# Fitting an antibody Fv to an acidic face of acyl carrier protein

This site on acyl carrier protein from Bacillota mixes exposed hydrophobic side chains with many aspartates and glutamates. An antibody has to cover the nonpolar surface while accommodating carboxylates that are costly to take out of water.

Target: MVFEKIKGIVEEQLDIDEEITKETSFEDMGVDSLDIFQLVVELEEAFEIEIDDSEAASMKTIGDAVEFVEKKIAK

Starting Fv: VH: EVQLVQSGAEVKKPGSSVKVSCKASGGSSSIIIDSWVRQAPGQGLEWMGGIYPKLGTTNYAQKFQGRVTITADESTSTAYMELSSLRSEDTAVYYCARFELSFSGSSDEAPSWGQGTLVTVSS VL: NFMLTQPHSVSESPGKTVTISCTRSSGSMKSRLVYWYQQRPGSAPTTVIYRGSDRPSGVPDRFSGSIDSSSNSASLTISGLKTEDEADYYCQSLQVRNILLVFGGGTKLTVL

Predicted starting complex, target first:
């Protein structure tokens, strides 16, 4: 559920058309800090959450983003 | 708070180039965007282009594509805008603006504006 | 690409309230990345609203910003109008990934 929503955001907003799994690394996709900023903006809006700088910096993979979002919405 | 100080006014002849500098002091953020905006006499604000200094990534307004070059020197916290093939209609005040953003929306700073640089193009 | 549309001018009497609109032509307006600037004649612009509704230090609380998602617009509201509020006002949207700024055409506020 959360994974599929995040996957869709990444595919649309960052123009990624390669296979995405929870193990997919942002660095390996060629995603830079502007791309991550865009992703954070979209995640905050889509899930009605707040992501701080340290949390954004710790997101290295799609799975990291999924785990983070799941923790935030569980509260 | 970041302060932006621009280079002084210039008088140029048609066909020449101008390079305006914008030095930042203070500020610390995860994402910094430096942007250049001009204003011809009696006109509105017109975006020219911008730069992400950390990576050197630029984007230019279509109107200025091919005539504008924006660069940055991170070691001196200075951005530059160069406009070539000047014409009389390029007479304007040129502003730099800095956006300082954090990944968290709550940590963004208000954008800062330079004082403006008058460039006069006359024969 | 999109445009931001503002009224060309607005006017109102001292002590009253004025609202300046800024309508985005396509795509959703992201409130965090919406800004309002005040420019007095002969001066550089100054930020009066950022993040759609926040005031920088030194900006009076009679300046407020809001976003209406149903009309895809931002609004700058100035209450208790003073003659010093007479200026040009610009809305601006930032698209960070593309390093893109989009300005509205500006609104001349006259305080009569």
């Amino acid at each position: 559920m959360v994974f599929e929503k995040i996957k869709g955001i990444v595919e649309e907003q960052l123009d990624i058309d390669e296979e995405i799994t929870k193990e997919t690394s942002f660095e390996d996709m060629g995603v830079d800090s502007l791309d991550i900023f865009q992703l954070v903006v979209e995640l905050e809006e889509a899930f009605e959450i707040e992501i701080d700088d340290s949390e954004a910096a710790s997101m290295k993979t799609i799975g990291d983003a999924v785990e983070f979002v799941e923790k935030k919405i569980a509260k | 708070e970041v302060q932006l100080v621009q280079s002084g006014a210039e008088v140029k002849k048609p066909g020449s180039s101008v390079k305006v500098s914008c030095k930042a002091s203070g500020g610390s953020s995860s994402i910094i965007i430096d942007s250049w905006v001009r204003q011809a006499p009696g006109q509105g604000l017109e975006w020219m282009g911008g730069i992400y200094p950390k990576l050197g990534t630029t984007n230019y307004a279509q109107k200025f594509q091919g005539r504008v070059t924006i660069t940055a020197d991170e070691s001196t916290s200075t951005a530059y805008m160069e406009l070539s093939s000047l014409r009389s209609e390029d007479t304007a005040v040129y502003y730099c603006a800095r956006f300082e953003l954090s990944f968290s929306g709550s940590s963004d700073e208000a954008p800062s504006w330079g004082q403006g640089t008058l460039v006069t193009v006359s024969s | 690409n999109f445009m931001l549309t503002q009224p060309h001018s607005v006017s109102e009497s001292p002590g009253k309230t004025v609202t300046i609109s800024c309508t985005r032509s396509s795509g959703s307006m992201k409130s965090r990345l919406v800004y309002w600037y005040q420019q007095r004649p002969g001066s550089a612009p100054t930020t009066v609203i950022y993040r759609g509704s926040d005031r920088p230090s030194g900006v009076p609380d009679r300046f407020s910003g809001s976003i209406d998602s149903s009309s895809n617009s931002a609004s700058l509201t100035i209450s208790g109008l003073k003659t010093e509020d007479e200026a040009d006002y610009y809305c601006q949207s930032l698209q960070v990934r593309n390093i893109l700024l989009v300005f509205g055409g500006g609104t001349k506020l006259t305080v009569l």

HC and LC mark the antibody's heavy and light chains, each numbered sequentially rather than by an antibody scheme. The template is the best design so far. All structures and binding effects here are computed, and none is measured.

## 1. LC K30L

LC Lys30, in CDR-L1, forms salt bridges with target Glu42 and Glu45. The K30L variant, built from the starting Fv, is predicted to be the stronger binder.

Leucine lies against both glutamates and target Val41. LC Arg32 also reaches that valine, and LC Val96 and Arg97 gain backbone hydrogen bonds to target Gln38. Closer packing appears to outweigh the lost salt bridges, and K30L enters the template.

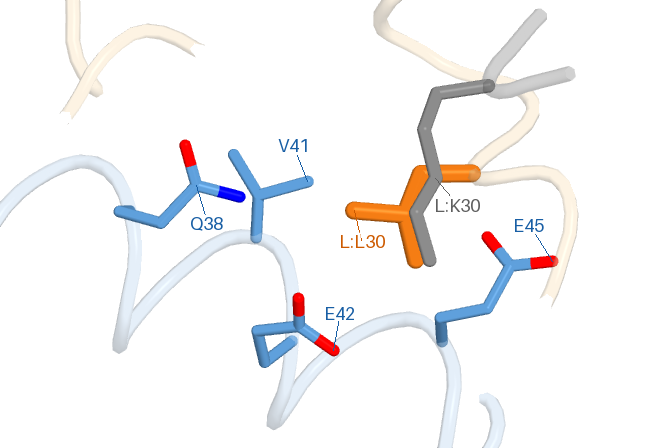
LC K30L, with the old side chain gray, the new one orange, and target Gln38, Val41, Glu42 and Glu45 blue. Throughout, dashed lines are the polar contacts of just the one model drawn; the discussion ignores those that don't recur across predictions.

## 2. HC I31V

In the template, HC Ile31 of CDR-H1 touches target Ser33 and Leu34. The I31V variant's predicted engagement with the target fades.

Valine contacts target Phe37 instead, and HC Leu55 loses target Asp32. Isoleucine's extra carbon may help seat the heavy chain at the start of this target helix.

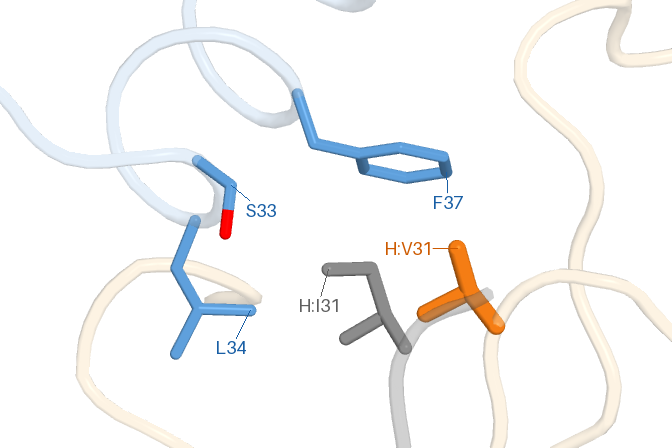
HC I31V beside target Ser33, Leu34 and Phe37.

## 3. LC R97H

LC Arg97, in CDR-L3, forms salt bridges with target Asp15 and Asp35, hydrogen-bonds to the backbone of target Gln13 and Leu14, and rests against target Gln38. Predicted affinity after R97H stands far below that of the template.

The variant cannot be placed reliably on the target. Histidine is shorter and mostly neutral, so it probably cannot sustain this polar network.

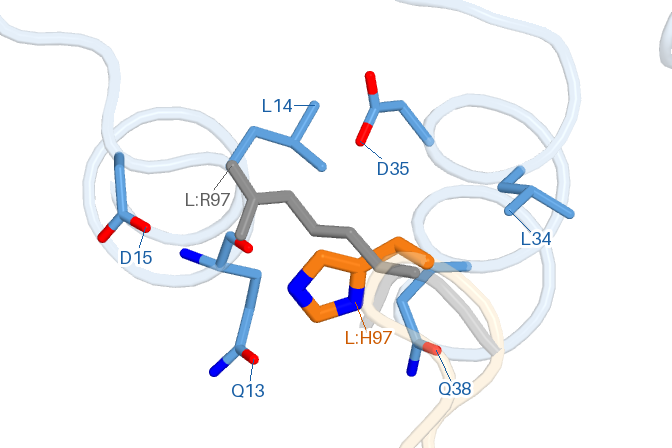
LC R97H laid onto the template's pose, near target Gln13, Leu14, Asp15 and Asp35.

## 4. HC L101I

HC Leu101, in CDR-H3, sits against target Phe37. Status of L101I: computed affinity greatly diminished versus the template.

No dependable binding geometry emerges, so contacts cannot explain the loss. The two residues are isomers, which suggests that branching next to the backbone disturbs the loop or its fit to the ring.

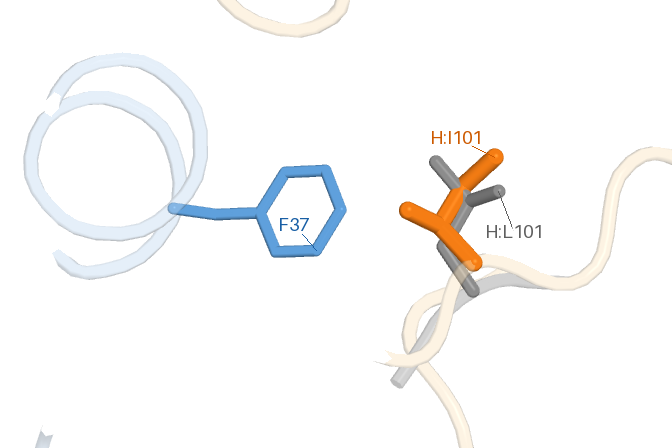
HC L101I beside target Phe37.

## 5. LC R97T

This mutation puts threonine in place of LC Arg97, the partner of target Asp15 and Asp35. Bearing R97T, the Fv is predicted to bind much less strongly.

Its placement is uncertain. As with histidine, a shorter polar side chain seems unable to replace arginine's combination of reach and charge.

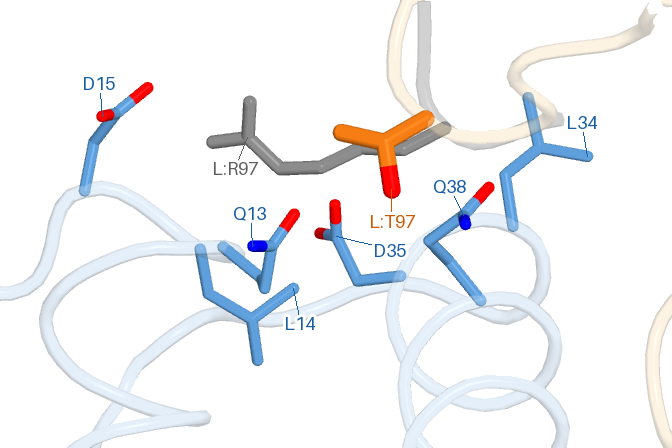
LC R97T laid onto the template's pose, near target Gln13, Leu14, Asp15 and Asp35.

## 6. LC L30V

LC Leu30 covers target Val41, Glu42 and Glu45. Built from the template, the L30V variant is modelled as the weaker binder.

Valine only grazes these residues, and LC Ser31 loses its backbone hydrogen bond to target Glu45. A nonpolar side chain here apparently needs enough length to meet the helix.

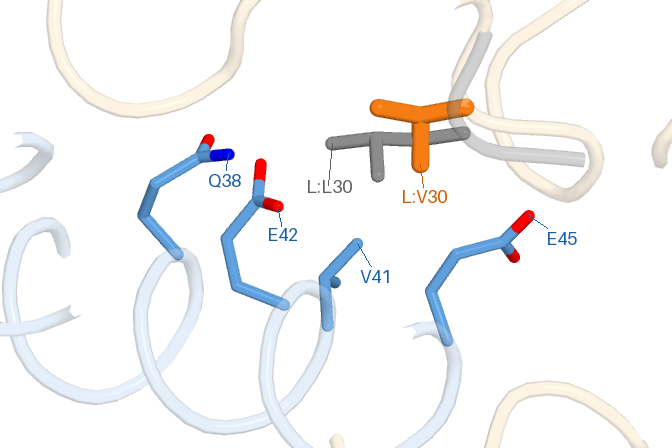
LC L30V facing target Val41, Glu42 and Glu45.

## 7. LC R32Q

LC Arg32, in CDR-L1, lies across target Phe37 and Val41 and forms a salt bridge with target Glu44. The R32Q variant's engagement is expected to fade sharply.

The modelled complex is too uncertain to assign contacts. Glutamine can still hydrogen-bond, but it gives up the charge and probably some of the packing.

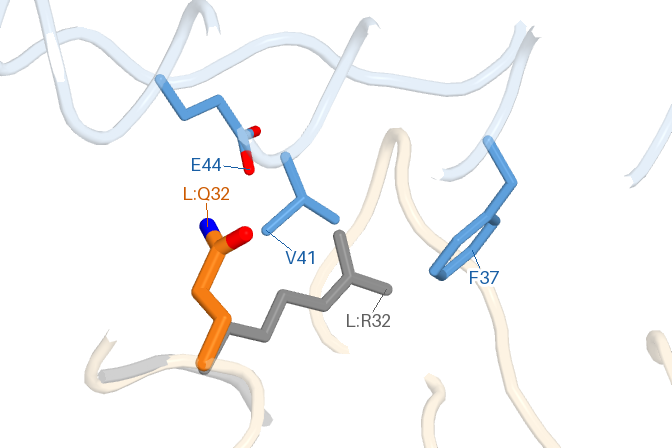
LC R32Q laid onto the template's pose, with target Phe37, Val41 and Glu44.

## 8. HC S104D

HC Ser104, in CDR-H3, makes a backbone hydrogen bond to target Asp53. Computed affinity after S104D falls far below that of the template.

No trustworthy bound arrangement results. Repulsion is a plausible cause, since the new carboxylate would sit near target Glu44, Asp52 and Asp53.

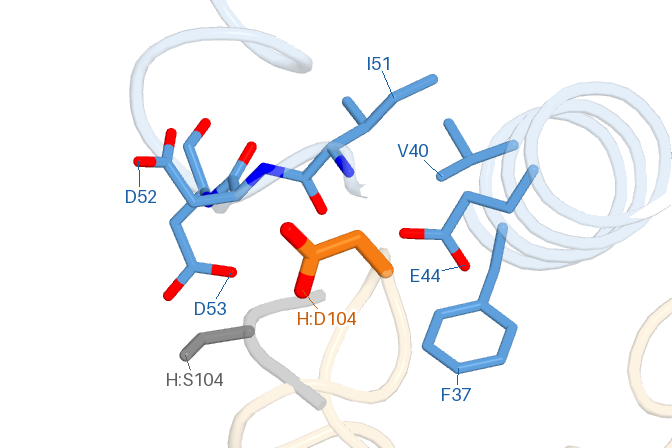
HC S104D laid onto the template's pose, near target Glu44, Asp52 and Asp53.

## 9. HC Y52D

HC Tyr52, in CDR-H2, hydrogen-bonds to target Ser33 and touches target Leu34. Status of Y52D: predicted affinity improved over the template.

Aspartate loses the hydrogen bond but still touches target Leu34, which gains HC Leu55 as a partner and loses HC Ile31. These contacts do not clearly explain the gain, though removing the bulky ring may let the loop settle. Y52D joins K30L in the template.

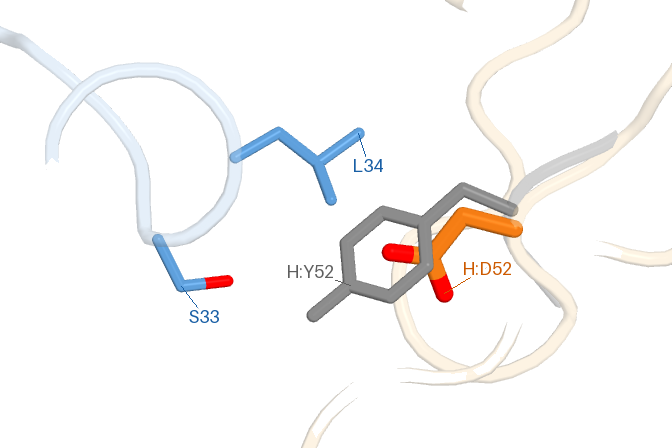
HC Y52D beside target Ser33 and Leu34.

## 10. HC F103N

HC Phe103, in CDR-H3, contacts target Phe37, Val40, Asp52, Asp53 and Ala56. Bearing F103N, the Fv binds with about the same predicted strength.

Asparagine loses target Ala56 but keeps the other contacts, including a backbone hydrogen bond to target Asp53, and adds a side-chain bond to that aspartate. The polar gain may offset the lost ring. The template keeps phenylalanine.

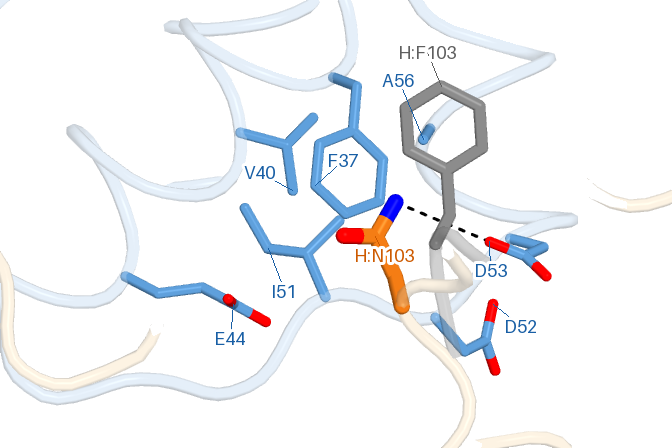
HC F103N among target Phe37, Val40, Asp52, Asp53 and Ala56.

## 11. LC L30M

Methionine replaces LC Leu30 over target Val41, Glu42 and Glu45. Compared with the template, the L30M variant is the weaker binder in the prediction.

It touches the same residues, so the contacts leave the loss unexplained. Its flexible chain may cost more to hold in place.

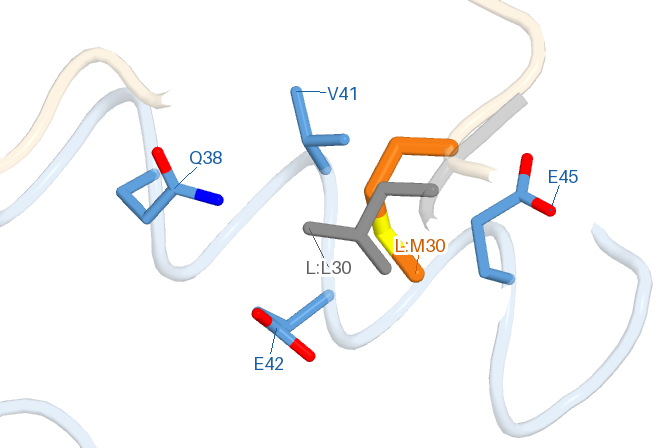
LC L30M facing target Val41, Glu42 and Glu45.

## 12. LC V96F

LC Val96, in CDR-L3, touches target Leu34 and Phe37, and its backbone hydrogen-bonds to target Gln38. The V96F variant's modelled engagement weakens.

Phenylalanine keeps those contacts, but neighboring LC Arg97 loses its hydrogen bonds to target Gln13 and Gln38 while gaining one to the backbone of target Leu14. The larger ring probably nudges the arginine out of position.

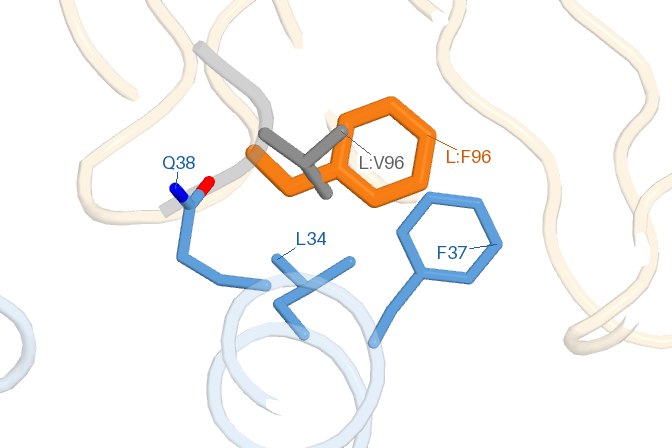
LC V96F beside target Leu34, Phe37 and Gln38.

## 13. HC G105R

HC Gly105, in CDR-H3, makes no lasting contact with the target. Predicted affinity after G105R stands above that of the template.

Arginine lies against target Glu50, HC Ser104 gains a hydrogen bond to target Asp53, and HC Ile31 regains target Leu34. Positive charge likely suits this acidic loop, although no salt bridge appears. G105R is carried forward.

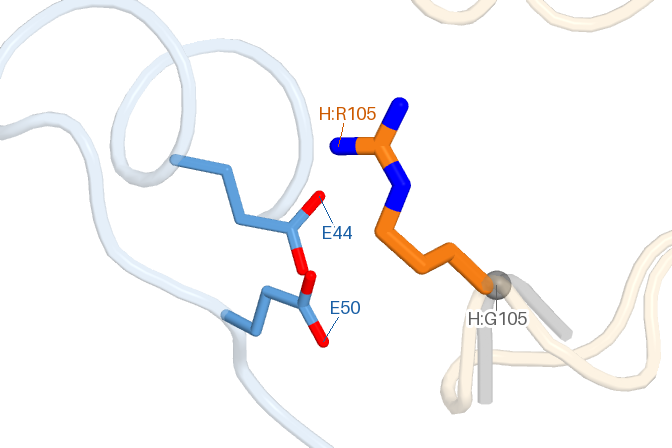
HC G105R near target Glu44 and Glu50.

## 14. LC L30H

In the updated template, LC Leu30 still rests on target Val41, Glu42 and Glu45. Status of L30H: computed affinity greatly diminished.

Histidine hydrogen-bonds to both glutamates, but LC Ser31 loses its bonds to target Glu45, and HC Thr57 loses target Leu34. The rigid polar ring may make its own bonds at the expense of the wider fit.

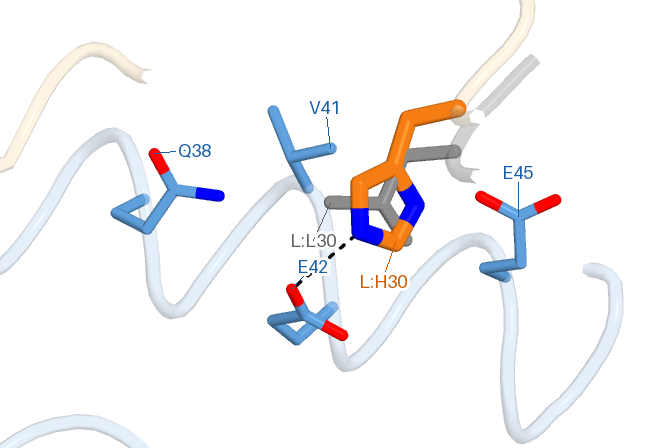
LC L30H facing target Val41, Glu42 and Glu45.

## 15. LC S31D

LC Ser31, in CDR-L1, hydrogen-bonds to target Glu45 through both backbone and side chain. With S31D, the Fv is expected to bind less strongly.

Aspartate puts a negative charge beside the glutamate, and HC Ile31 loses target Ser33 and Leu34. Trading a hydrogen-bond donor for a repelling group likely accounts for the drop.

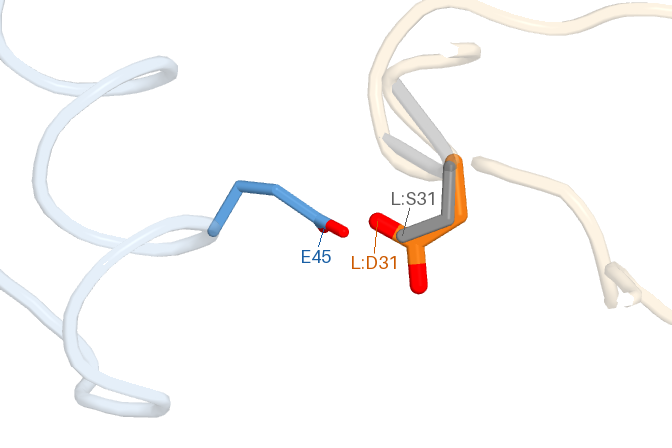
LC S31D beside target Glu45.

## 16. LC L30R

Arginine replaces LC Leu30 against target Val41, Glu42 and Glu45. Built from the template, the L30R variant is predicted to be the weaker binder.

It keeps those contacts and adds a salt bridge to target Glu42, but LC Arg32 loses target Val41. As with lysine, pairing charges here seems worth less than the packing that leucine allows.

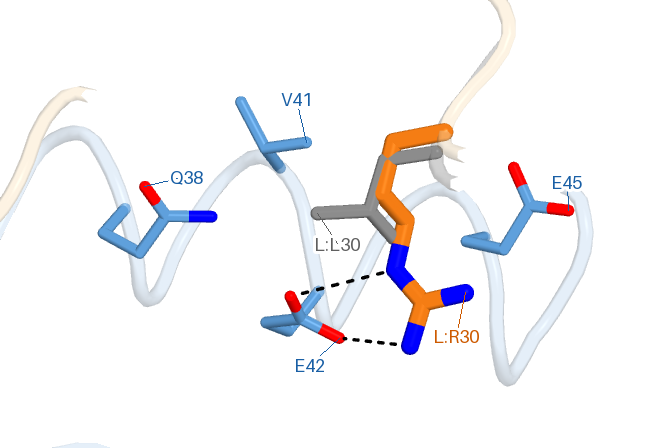
LC L30R facing target Val41, Glu42 and Glu45.

## The final design and the target's preferences

The best design combines LC K30L with HC Y52D/G105R and is predicted to bind far more strongly than the starting Fv.

Final Fv: VH: EVQLVQSGAEVKKPGSSVKVSCKASGGSSSIIIDSWVRQAPGQGLEWMGGIDPKLGTTNYAQKFQGRVTITADESTSTAYMELSSLRSEDTAVYYCARFELSFSRSSDEAPSWGQGTLVTVSS VL: NFMLTQPHSVSESPGKTVTISCTRSSGSMLSRLVYWYQQRPGSAPTTVIYRGSDRPSGVPDRFSGSIDSSSNSASLTISGLKTEDEADYYCQSLQVRNILLVFGGGTKLTVL

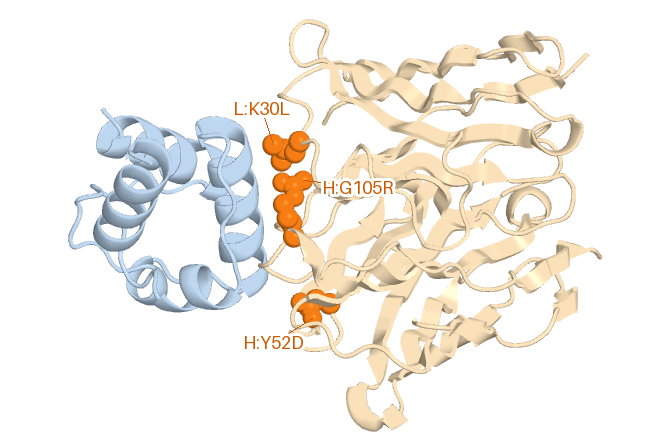
The whole final complex, with the target pale blue, the Fv pale orange and the side chains that differ from the start as orange spheres.

The predictions favor close-fitting aliphatic side chains over the target's hydrophobic ridge: LC Leu30 on target Val41, HC Leu101 on target Phe37, and HC Ile31 and LC Val96 across target Leu34 and Phe37. Shape matters, since even conservative swaps weaken modelled binding. HC position 103 accepts either phenylalanine or asparagine, and HC position 52, beside target Leu34, does better with aspartate than tyrosine.

Around that ridge, the predictions favor arginine at LC positions 32 and 97 and HC position 105, near target Glu44, Asp35 and Glu50 respectively. They also favor hydrogen-bonding serines at LC position 31 and HC position 104. They disfavor acids in place of those serines, shorter neutral replacements for the LC arginines, aromatic bulk at LC position 96, and polar or charged residues at LC position 30, even ones that bond to the nearby glutamates.